Notes on a nanobody designed against a TsaA-like domain-containing protein

The target is a TsaA-like domain-containing protein, and the chain used here may be only one domain of it. MEINPIGTAYKKESSDIMKIEIRQDYAEGLEGIDSLKEIVILYWMHELGKKERKKLKVHPRGDPTRPLAGVFTLRSPLRPNPIGVTKVRLVGREENSLFVEGLDAFDESPVVDIKKA

The site on the target mixes greasy and charged residues. Its strands supply Ile17, Val91, Gly92 and Phe99, which offer apolar or flat surface. Around them lie positive residues (Lys11, Lys12, Lys19, Lys37, Arg93) and negative ones (Asp34, Glu94, Glu95, Glu101). A binder therefore has to fill the greasy part and match the charges at its rim.

The binder is a nanobody, a single antibody domain that reaches its target mainly through three loops, CDR1 to CDR3. Residues are numbered sequentially along each chain as shown, not by an antibody scheme. The first baseline was this sequence: QVQLVESGGGLVQAGGSLRLSCAASGSISSINLMGWYRQAPGKQRDFLAVILRPGVAWYADSVKGRFTISRDNAKNTAYLQMNSLKVEDTAVYYCAAQLSVRVPEKYWGQGTQVTVSS

The two are predicted to dock like this:
Amino acid sequence: MEINPIGTAYKKESSDIMKIEIRQDYAEGLEGIDSLKEIVILYWMHELGKKERKKLKVHPRGDPTRPLAGVFTLRSPLRPNPIGVTKVRLVGREENSLFVEGLDAFDESPVVDIKKA
Amino acid sequence: QVQLVESGGGLVQAGGSLRLSCAASGSISSINLMGWYRQAPGKQRDFLAVILRPGVAWYADSVKGRFTISRDNAKNTAYLQMNSLKVEDTAVYYCAAQLSVRVPEKYWGQGTQVTVSS
């Protein structure tokens, strides 16, 4: 099984707006996206180490006073495949770059997919 | 109808600075984004910078650190501060505006010439 990143998310330190730059190979997939108010970004949480991806039970929100919960009942990045899923507001576009509000990805996060909200 | 007018171009020595302005006029309720582009003779039009209404700006790698885009939403005007100019910055500079994210069509200015001499 192979997952092909379609682009990269970039963050500025003092802004809630991120830029998603879509690779030219996938640019035709953006046709019509301007009519969408909100979109769903699937991205890789690439800063997680290999050991952290093997954990299957964690304390919710990292709170050790909470009982361990299975990672599939949570949105924790600590999981086998750390795919983030975030609904964002589309606030602008320049060619293959989308400007979005509300993305919780780190700078330079690979973008895996975009879906209608 | 919206019109964009660029100004501030001219001749400058390498290492110098110029500030370009782009004033939008006409039937405008708001402008979602404004951008600067350039086209050298015989080349394709290049993206330089874009600025969204809340003031967040993005730059092409070729001008990052040397050029600064800003906007005055009350005047519907964008600015491009160009520092440390190089001979390869010689081009016609164009302003563009997109009024709404849901209408991707841009309005374009007629361009202003920037010439950088050694």
């Amino acid at each position: 099984m192979e997952i092909n990143p379609i682009g990269t998310a970039y963050k500025k330190e003092s802004s809630d707006i991120m830029k998603i730059e879509i690779r030219q190979d996938y640019a035709e997939g953006l046709e019509g996206i301007d009519s969408l108010k909100e979109i769903v970004i699937l991205y890789w949480m690439h800063e997680l180490g290999k050991k952290e991806r093997k954990k299957l039970k964690v304390h919710p929100r990292g709170d050790p006073t909470r009982p361990l919960a299975g990672v599939f009942t949570l949105r924790s990045p600590l999981r086998p495949n750390p795919i983030g899923v975030t609904k964002v507001r589309l606030v602008g576009r320049e060619e293959n770059s989308l400007f979005v509000e509300g993305l919780d990805a780190f700078d330079e996060s690979p973008v895996v997919d975009i879906k209608k909200a | 109808q919206v019109q964009l007018v660029e100004s501030g171009g001219g001749l400058v020595q390498a290492g110098g600075s110029l500030r370009l302005s782009c004033a939008a006029s006409g039937s405008i309720s708001s402008i979602n984004l404004m951008g600067w582009y350039r086209q050298a003779p015989g080349k394709q039009r290049d993206f330089l910078a874009v600025i969204l209404r809340p003031g967040v700006a993005w730059y092409a790698d070729s001008v990052k650190g040397r050029f600064t885009i800003s906007r005055d939403n009350a005047k519907n005007t964008a600015y491009l501060q160009m520092n440390s100019l190089k001979v390869e910055d010689t081009a016609v500079y164009y302003c563009a505006a997109q009024l709404s994210v849901r209408v991707p069509e841009k309005y374009w200015g007629q361009g202003t010439q920037v010439t950088v001499s050694s």

In its model, three binder residues gathered on the target's Glu94: Tyr37 through a hydrogen bond, Phe47 through packing and Lys106 through a salt bridge. The structures and the outcomes alike were computed, the latter from interface scores, and no experiment was done. Each candidate was compared with the baseline of the moment and replaced it only if it ranked better.

The first candidate carried V101F. Val101, in the binder's CDR3, packed on the target's Leu90, Val91 and Gly92. When V101F was introduced, the complex with the target was predicted to be weaker, and the baseline stayed as it was. The model of the variant was too uncertain to read its contacts. A likely reason is size: the phenylalanine ring is much larger than valine and may not have fitted against this strand.

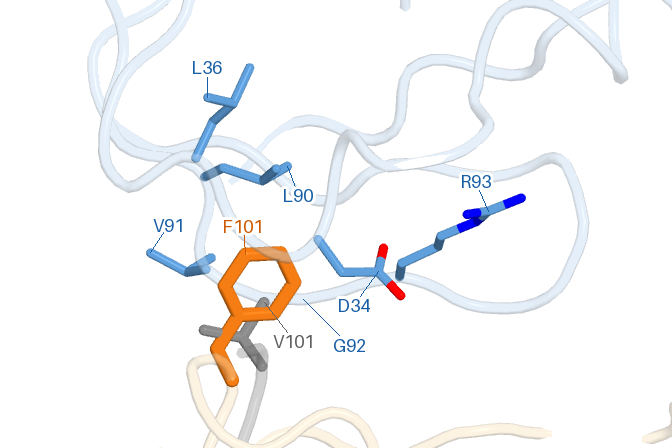
V101F in close-up, with the old side chain in gray, the new one in orange and target residues including Leu90, Val91 and Gly92 in blue. Here and below, any dashes link polar atoms that lie close in one sampled model; some don't hold up in repeat predictions, and the text doesn't count them.

The next candidate joined V50I and P104D. Val50, in CDR2, packed on the target's Phe99, and Pro104, in CDR3, packed on the target's Asp34. Scored together, V50I and P104D drew a predicted verdict of loss, so the baseline was kept. Neither new side chain could be placed with confidence. Asp104 would have brought a negative charge towards the negative Asp34, which may have hurt, but the pair was not separated and V50I may share the blame.

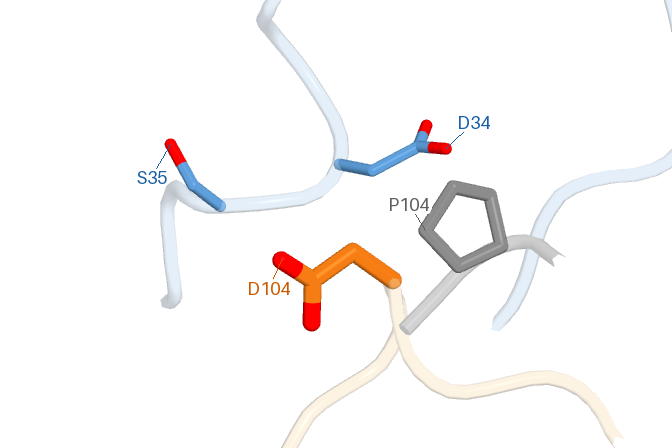
P104D in close-up, with the target's Asp34 and Ser35.

Then came N32Y with V101H. The side chain of Asn32, in CDR1, made a hydrogen bond to the backbone of the target's Val91, the same residue that Val101 packed on. Were the binder to take on both substitutions, the predicted result would be a loss of binding, and the baseline did not change. The new contacts could not be read reliably. The loss of the asparagine's hydrogen bond may have contributed, though the two effects cannot be told apart.

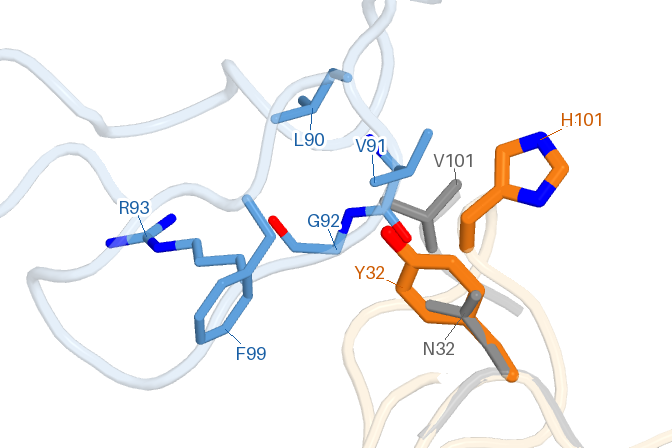
V101H and N32Y laid onto the earlier design's pose, with target residues including Val91, Gly92 and Phe99.

P54T altered a CDR2 residue at the edge of the interface, where Pro54 had only a marginal contact with the target's Ile17. Note on P54T: predicted binding went down, and the baseline was retained. The variant's pose was unclear, and so slight a starting contact does not explain the result.

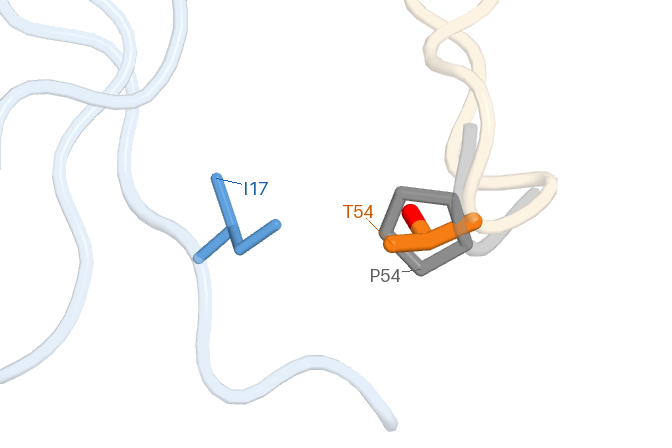
P54T in close-up, with the target's Ile17.

L52F moved to the middle of CDR2, where Leu52 packed on the target's Val91 and Phe99. The predicted affinity flag read down, and leucine stayed in the baseline. No trustworthy contacts emerged for Phe52. Phenylalanine is also greasy, so the likelier trouble was its greater bulk.

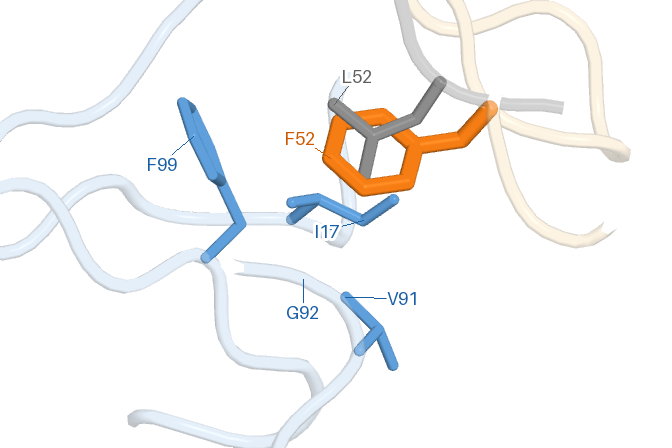
L52F in close-up, with the target's Ile17, Val91, Gly92 and Phe99.

L52Y tested a ring with a hydroxyl group in place of the same leucine and its packing on Val91 and Phe99. When it was introduced, the complex was predicted to be weaker, and the baseline held. The modelled pose was again too doubtful to interpret. Tyrosine is both larger and more polar than leucine, and either property could have counted against it.

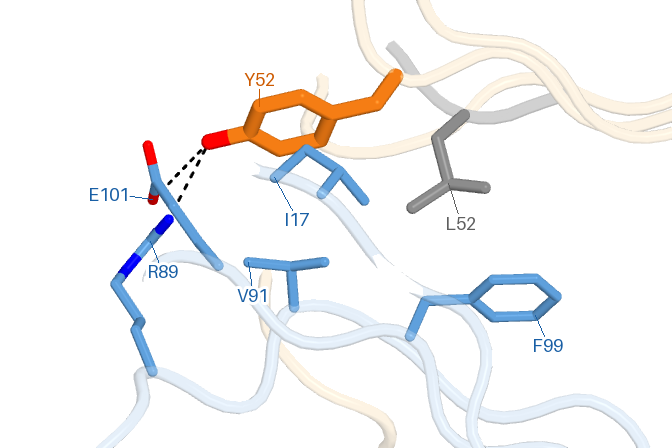
L52Y in close-up, with target residues including Ile17, Val91 and Phe99.

W58V replaced the broadest side chain in CDR2. Trp58 packed on four target residues: Tyr10, Lys12, Lys19 and Phe99. Scored on its own, W58V received a predicted verdict of loss, and the tryptophan was kept. The contacts of Val58 could not be settled. Valine is far smaller and has no aromatic ring, so it probably could not cover the same surface.

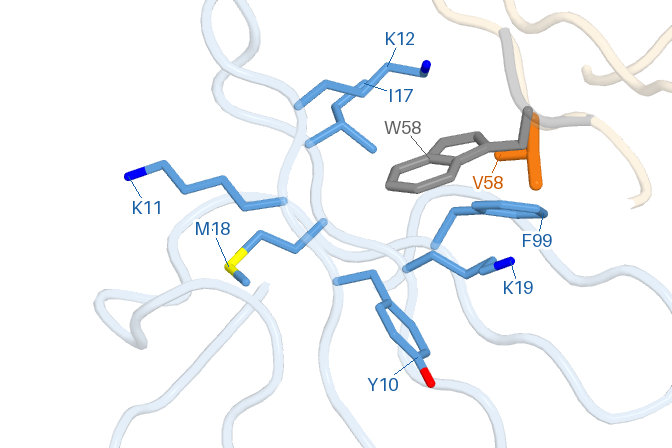
W58V laid onto the earlier design's pose, with target residues including Tyr10, Lys12, Lys19 and Phe99.

L52K returned to the leucine that packed on Val91 and Phe99, this time with a charged side chain. Were the binder to take on L52K, a loss of binding would be expected, and the baseline was unchanged. The model gave no dependable view of Lys52. Placing a positive charge against two greasy target residues is a plausible cause.

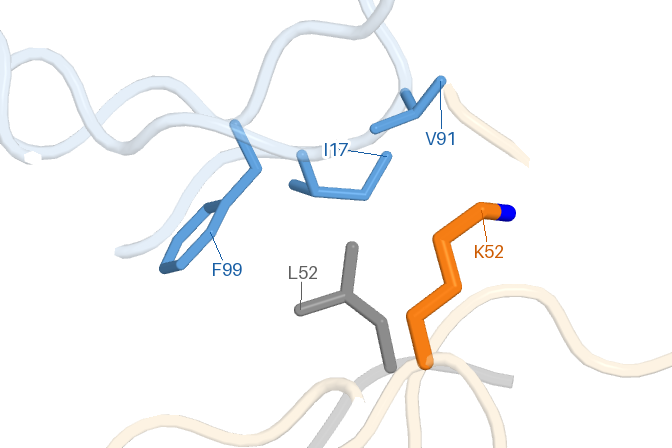
L52K in close-up, with the target's Ile17, Val91 and Phe99.

L52I was the mildest change at this position, since isoleucine is as greasy as leucine and has the same number of atoms. The contacts at stake were again those with Val91 and Phe99. Note on L52I: predicted binding went down, and leucine remained. The new pose was not confident. Size and polarity cannot account for this loss, which leaves the different branching of the side chain as a tentative explanation.

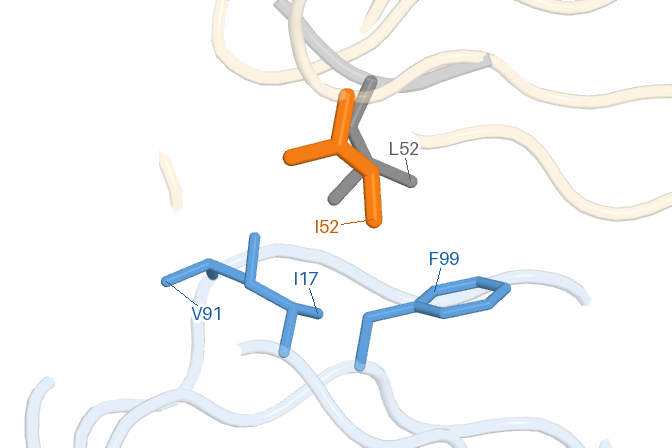
L52I in close-up, with the target's Ile17, Val91 and Phe99.

P104R revisited the CDR3 proline that packed on the target's Asp34. The predicted affinity flag read up, and P104R was carried forward into a new baseline. Arg104 still packed on Asp34 and now reached Arg93 of the target as well. The attraction between its positive charge and Asp34 probably helped, and it seems to have outweighed the nearness of the like-charged Arg93.

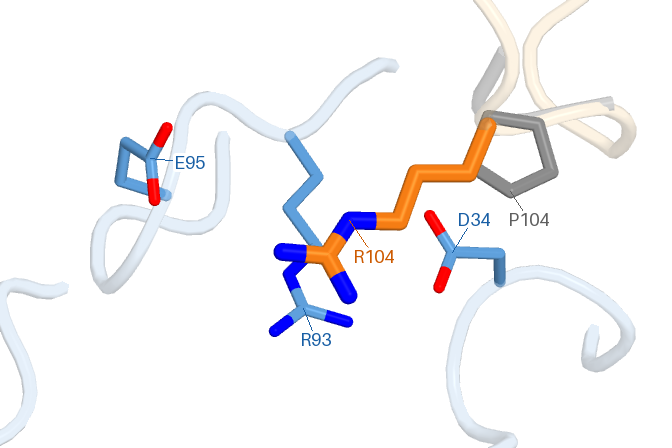
P104R in close-up, with the target's Asp34, Arg93 and Glu95.

A57D concerned a CDR2 residue whose backbone made a hydrogen bond to the target's Lys12. When it was introduced, the complex was predicted to be tighter, and A57D joined the baseline. The backbone hydrogen bond survived, and the side chain of Asp57 added a salt bridge with Lys12. That pairing of opposite charges is the likely reason. Nearby, the binder's Trp58 also came to pack on the target's Lys11, while Val101 lost its contact with Leu90.

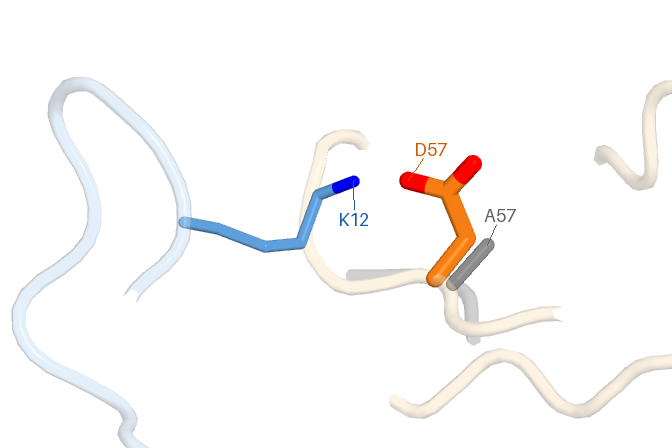
A57D in close-up, with the target's Lys12.

The next candidate paired L33Q with M34F in CDR1. Leu33 was only marginally in contact with the target's Arg93, and Met34 had no steady contact with the target. Scored together, they earned a predicted verdict of gain, and both were carried forward. The side chain of Gln33 formed a hydrogen bond to the backbone of Arg93, which leucine could not do. Phe34 still touched nothing on the target steadily. The new hydrogen bond is the visible candidate for the gain, but M34F was never tested alone.

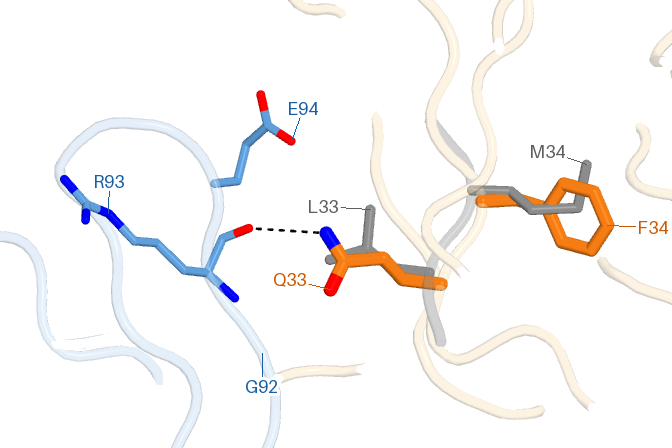
L33Q and M34F in close-up, with the target's Gly92, Arg93 and Glu94.

L52T was then combined with R102K. Leu52 still packed on Val91 and Phe99, while Arg102, in CDR3, sat at the fringe of the target's Asp34, Ser35 and Lys37. Were the binder to take on both, a large loss of binding would be predicted, and the baseline stood. Neither new residue had a reliable pose. Lysine keeps arginine's positive charge, whereas threonine is smaller and more polar than leucine, but this pair alone could not show which change mattered.

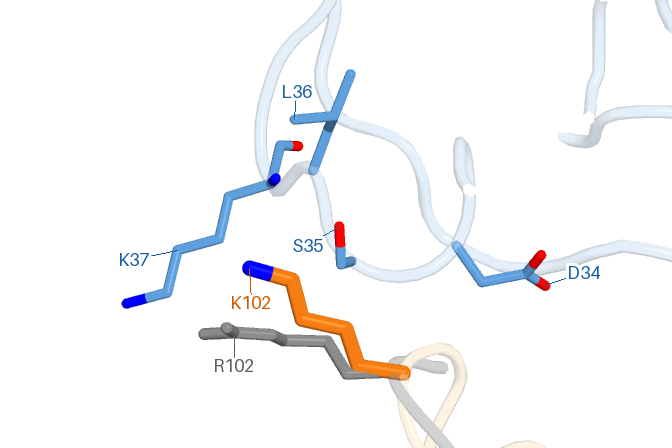
R102K laid onto the earlier design's pose, with the target's Asp34, Ser35, Leu36 and Lys37.

L52T was also tried alone, with the same packing on Val91 and Phe99 at stake. Note on L52T: predicted binding went down by a large margin, and the baseline was kept. The contacts of Thr52 remained unclear. This substitution was thus enough for a large predicted loss by itself, probably because threonine fills less greasy space. What R102K added, if anything, stayed unknown.

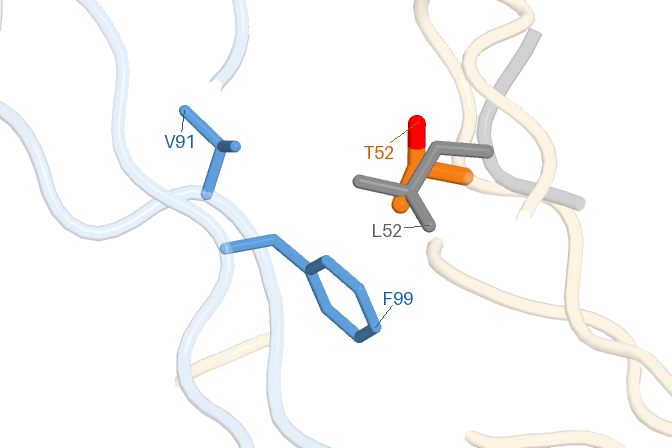
L52T in close-up, with the target's Val91 and Phe99.

V101P and V103S changed two CDR3 residues together. Val101 packed on the target's Leu90, Val91 and Gly92, and Val103 had no steady contact. The predicted affinity flag read up, and both substitutions entered the baseline. Pro101 kept only the packing on Val91, and Ser103 came marginally close to Asp34. The contacts do not explain the gain, since packing was lost overall, and the two changes were not separated.

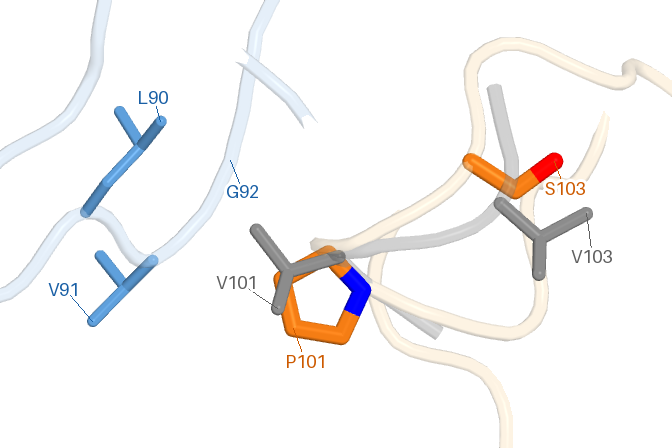
V101P and V103S in close-up, with the target's Leu90, Val91 and Gly92.

L52F was tried again on this altered background, where Leu52 still packed on Val91 and Phe99. When it was introduced, the complex was predicted to be weaker, and leucine stayed. This time the pose could be read: Phe52 packed on Ile17, Val91, Gly92 and Phe99, more of the target than before. However, the binder's Pro101 lost its packing on Val91, and Arg102 came close to the like-charged Lys37. The larger ring may have gained its own contacts at the expense of its neighbors'.

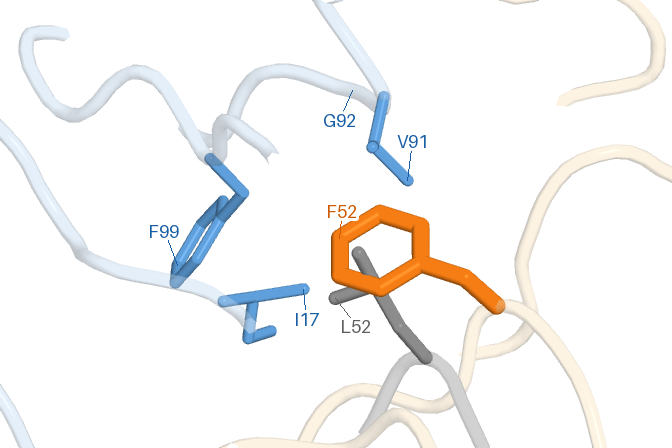
L52F in close-up on the later baseline, with the target's Ile17, Val91, Gly92 and Phe99.

L52W was paired with G55E. Leu52 had its usual packing, and Gly55, also in CDR2, lay at the margin of the target's Lys12 and Ser14. Scored together, they drew a predicted verdict of heavy loss, and the baseline was not replaced. Trp52 packed on Val91, Gly92 and Phe99, but Glu55 found no steady contact. Asn32 and Gln33 lost their hydrogen bonds to the target's backbone, though Gln33 made a new one to Glu94, and Tyr37 no longer packed on Glu94. The bulk of tryptophan may have disturbed these neighbors, but G55E could also have played a part.

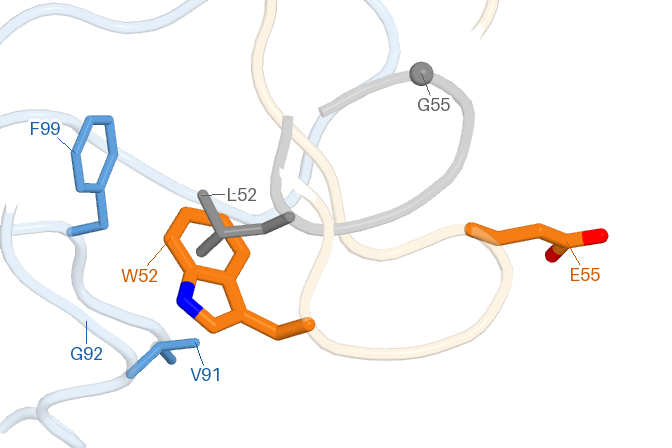
L52W and G55E in close-up, with the target's Val91, Gly92 and Phe99.

The overall best was therefore the baseline set by V101P and V103S, which also carried P104R, A57D, L33Q and M34F. It was predicted to be far better than the starting design, with moderate confidence in its interface. Its sequence was: QVQLVESGGGLVQAGGSLRLSCAASGSISSINQFGWYRQAPGKQRDFLAVILRPGVDWYADSVKGRFTISRDNAKNTAYLQMNSLKVEDTAVYYCAAQLSPRSREKYWGQGTQVTVSS

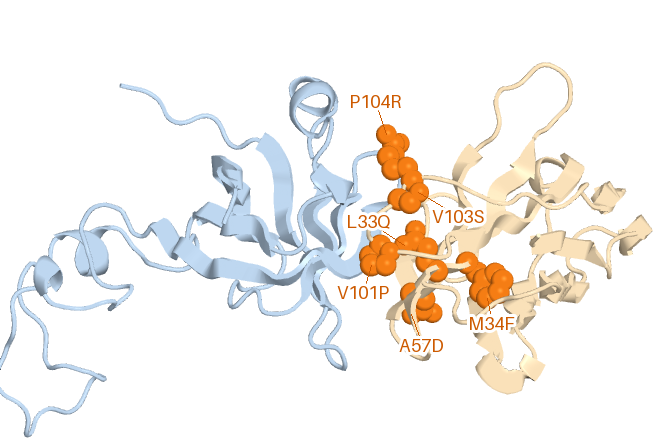
The whole final complex, with the target in pale blue, the binder in pale orange and the side chains that differ from the start as orange spheres.

Taken together, the predictions favor a binder that keeps a compact greasy center and places matched charges around it. Position 52 should remain leucine, against Val91 and Phe99: larger, smaller, polar, charged and even isoleucine replacements all ranked worse, and extra contacts did not rescue phenylalanine. Position 58 wants a broad aromatic side chain across Tyr10, Phe99 and the nearby lysines, and valine was a poor substitute.

At the rim, position 57 suits an acid facing Lys12. Position 104 suits a positive side chain near Asp34, and in the final model Arg104 also formed a salt bridge with Glu95. An acid at 104 is better avoided, although it was tested only alongside V50I. Around Glu94, the final model kept Tyr37, Phe47 and Lys106, none of which was varied.

In CDR1, polar side chains that can bond to the target's backbone seem useful: Asn32 at Val91 and Gln33 at Arg93, with the doubt that each was changed only in company. At position 101, phenylalanine ranked worse, as did histidine in a pair, while proline ranked better together with V103S, so a small side chain is the safer choice. The broader lesson is that the number of contacts is a poor guide by itself. A new side chain also has to leave its neighbors' contacts intact.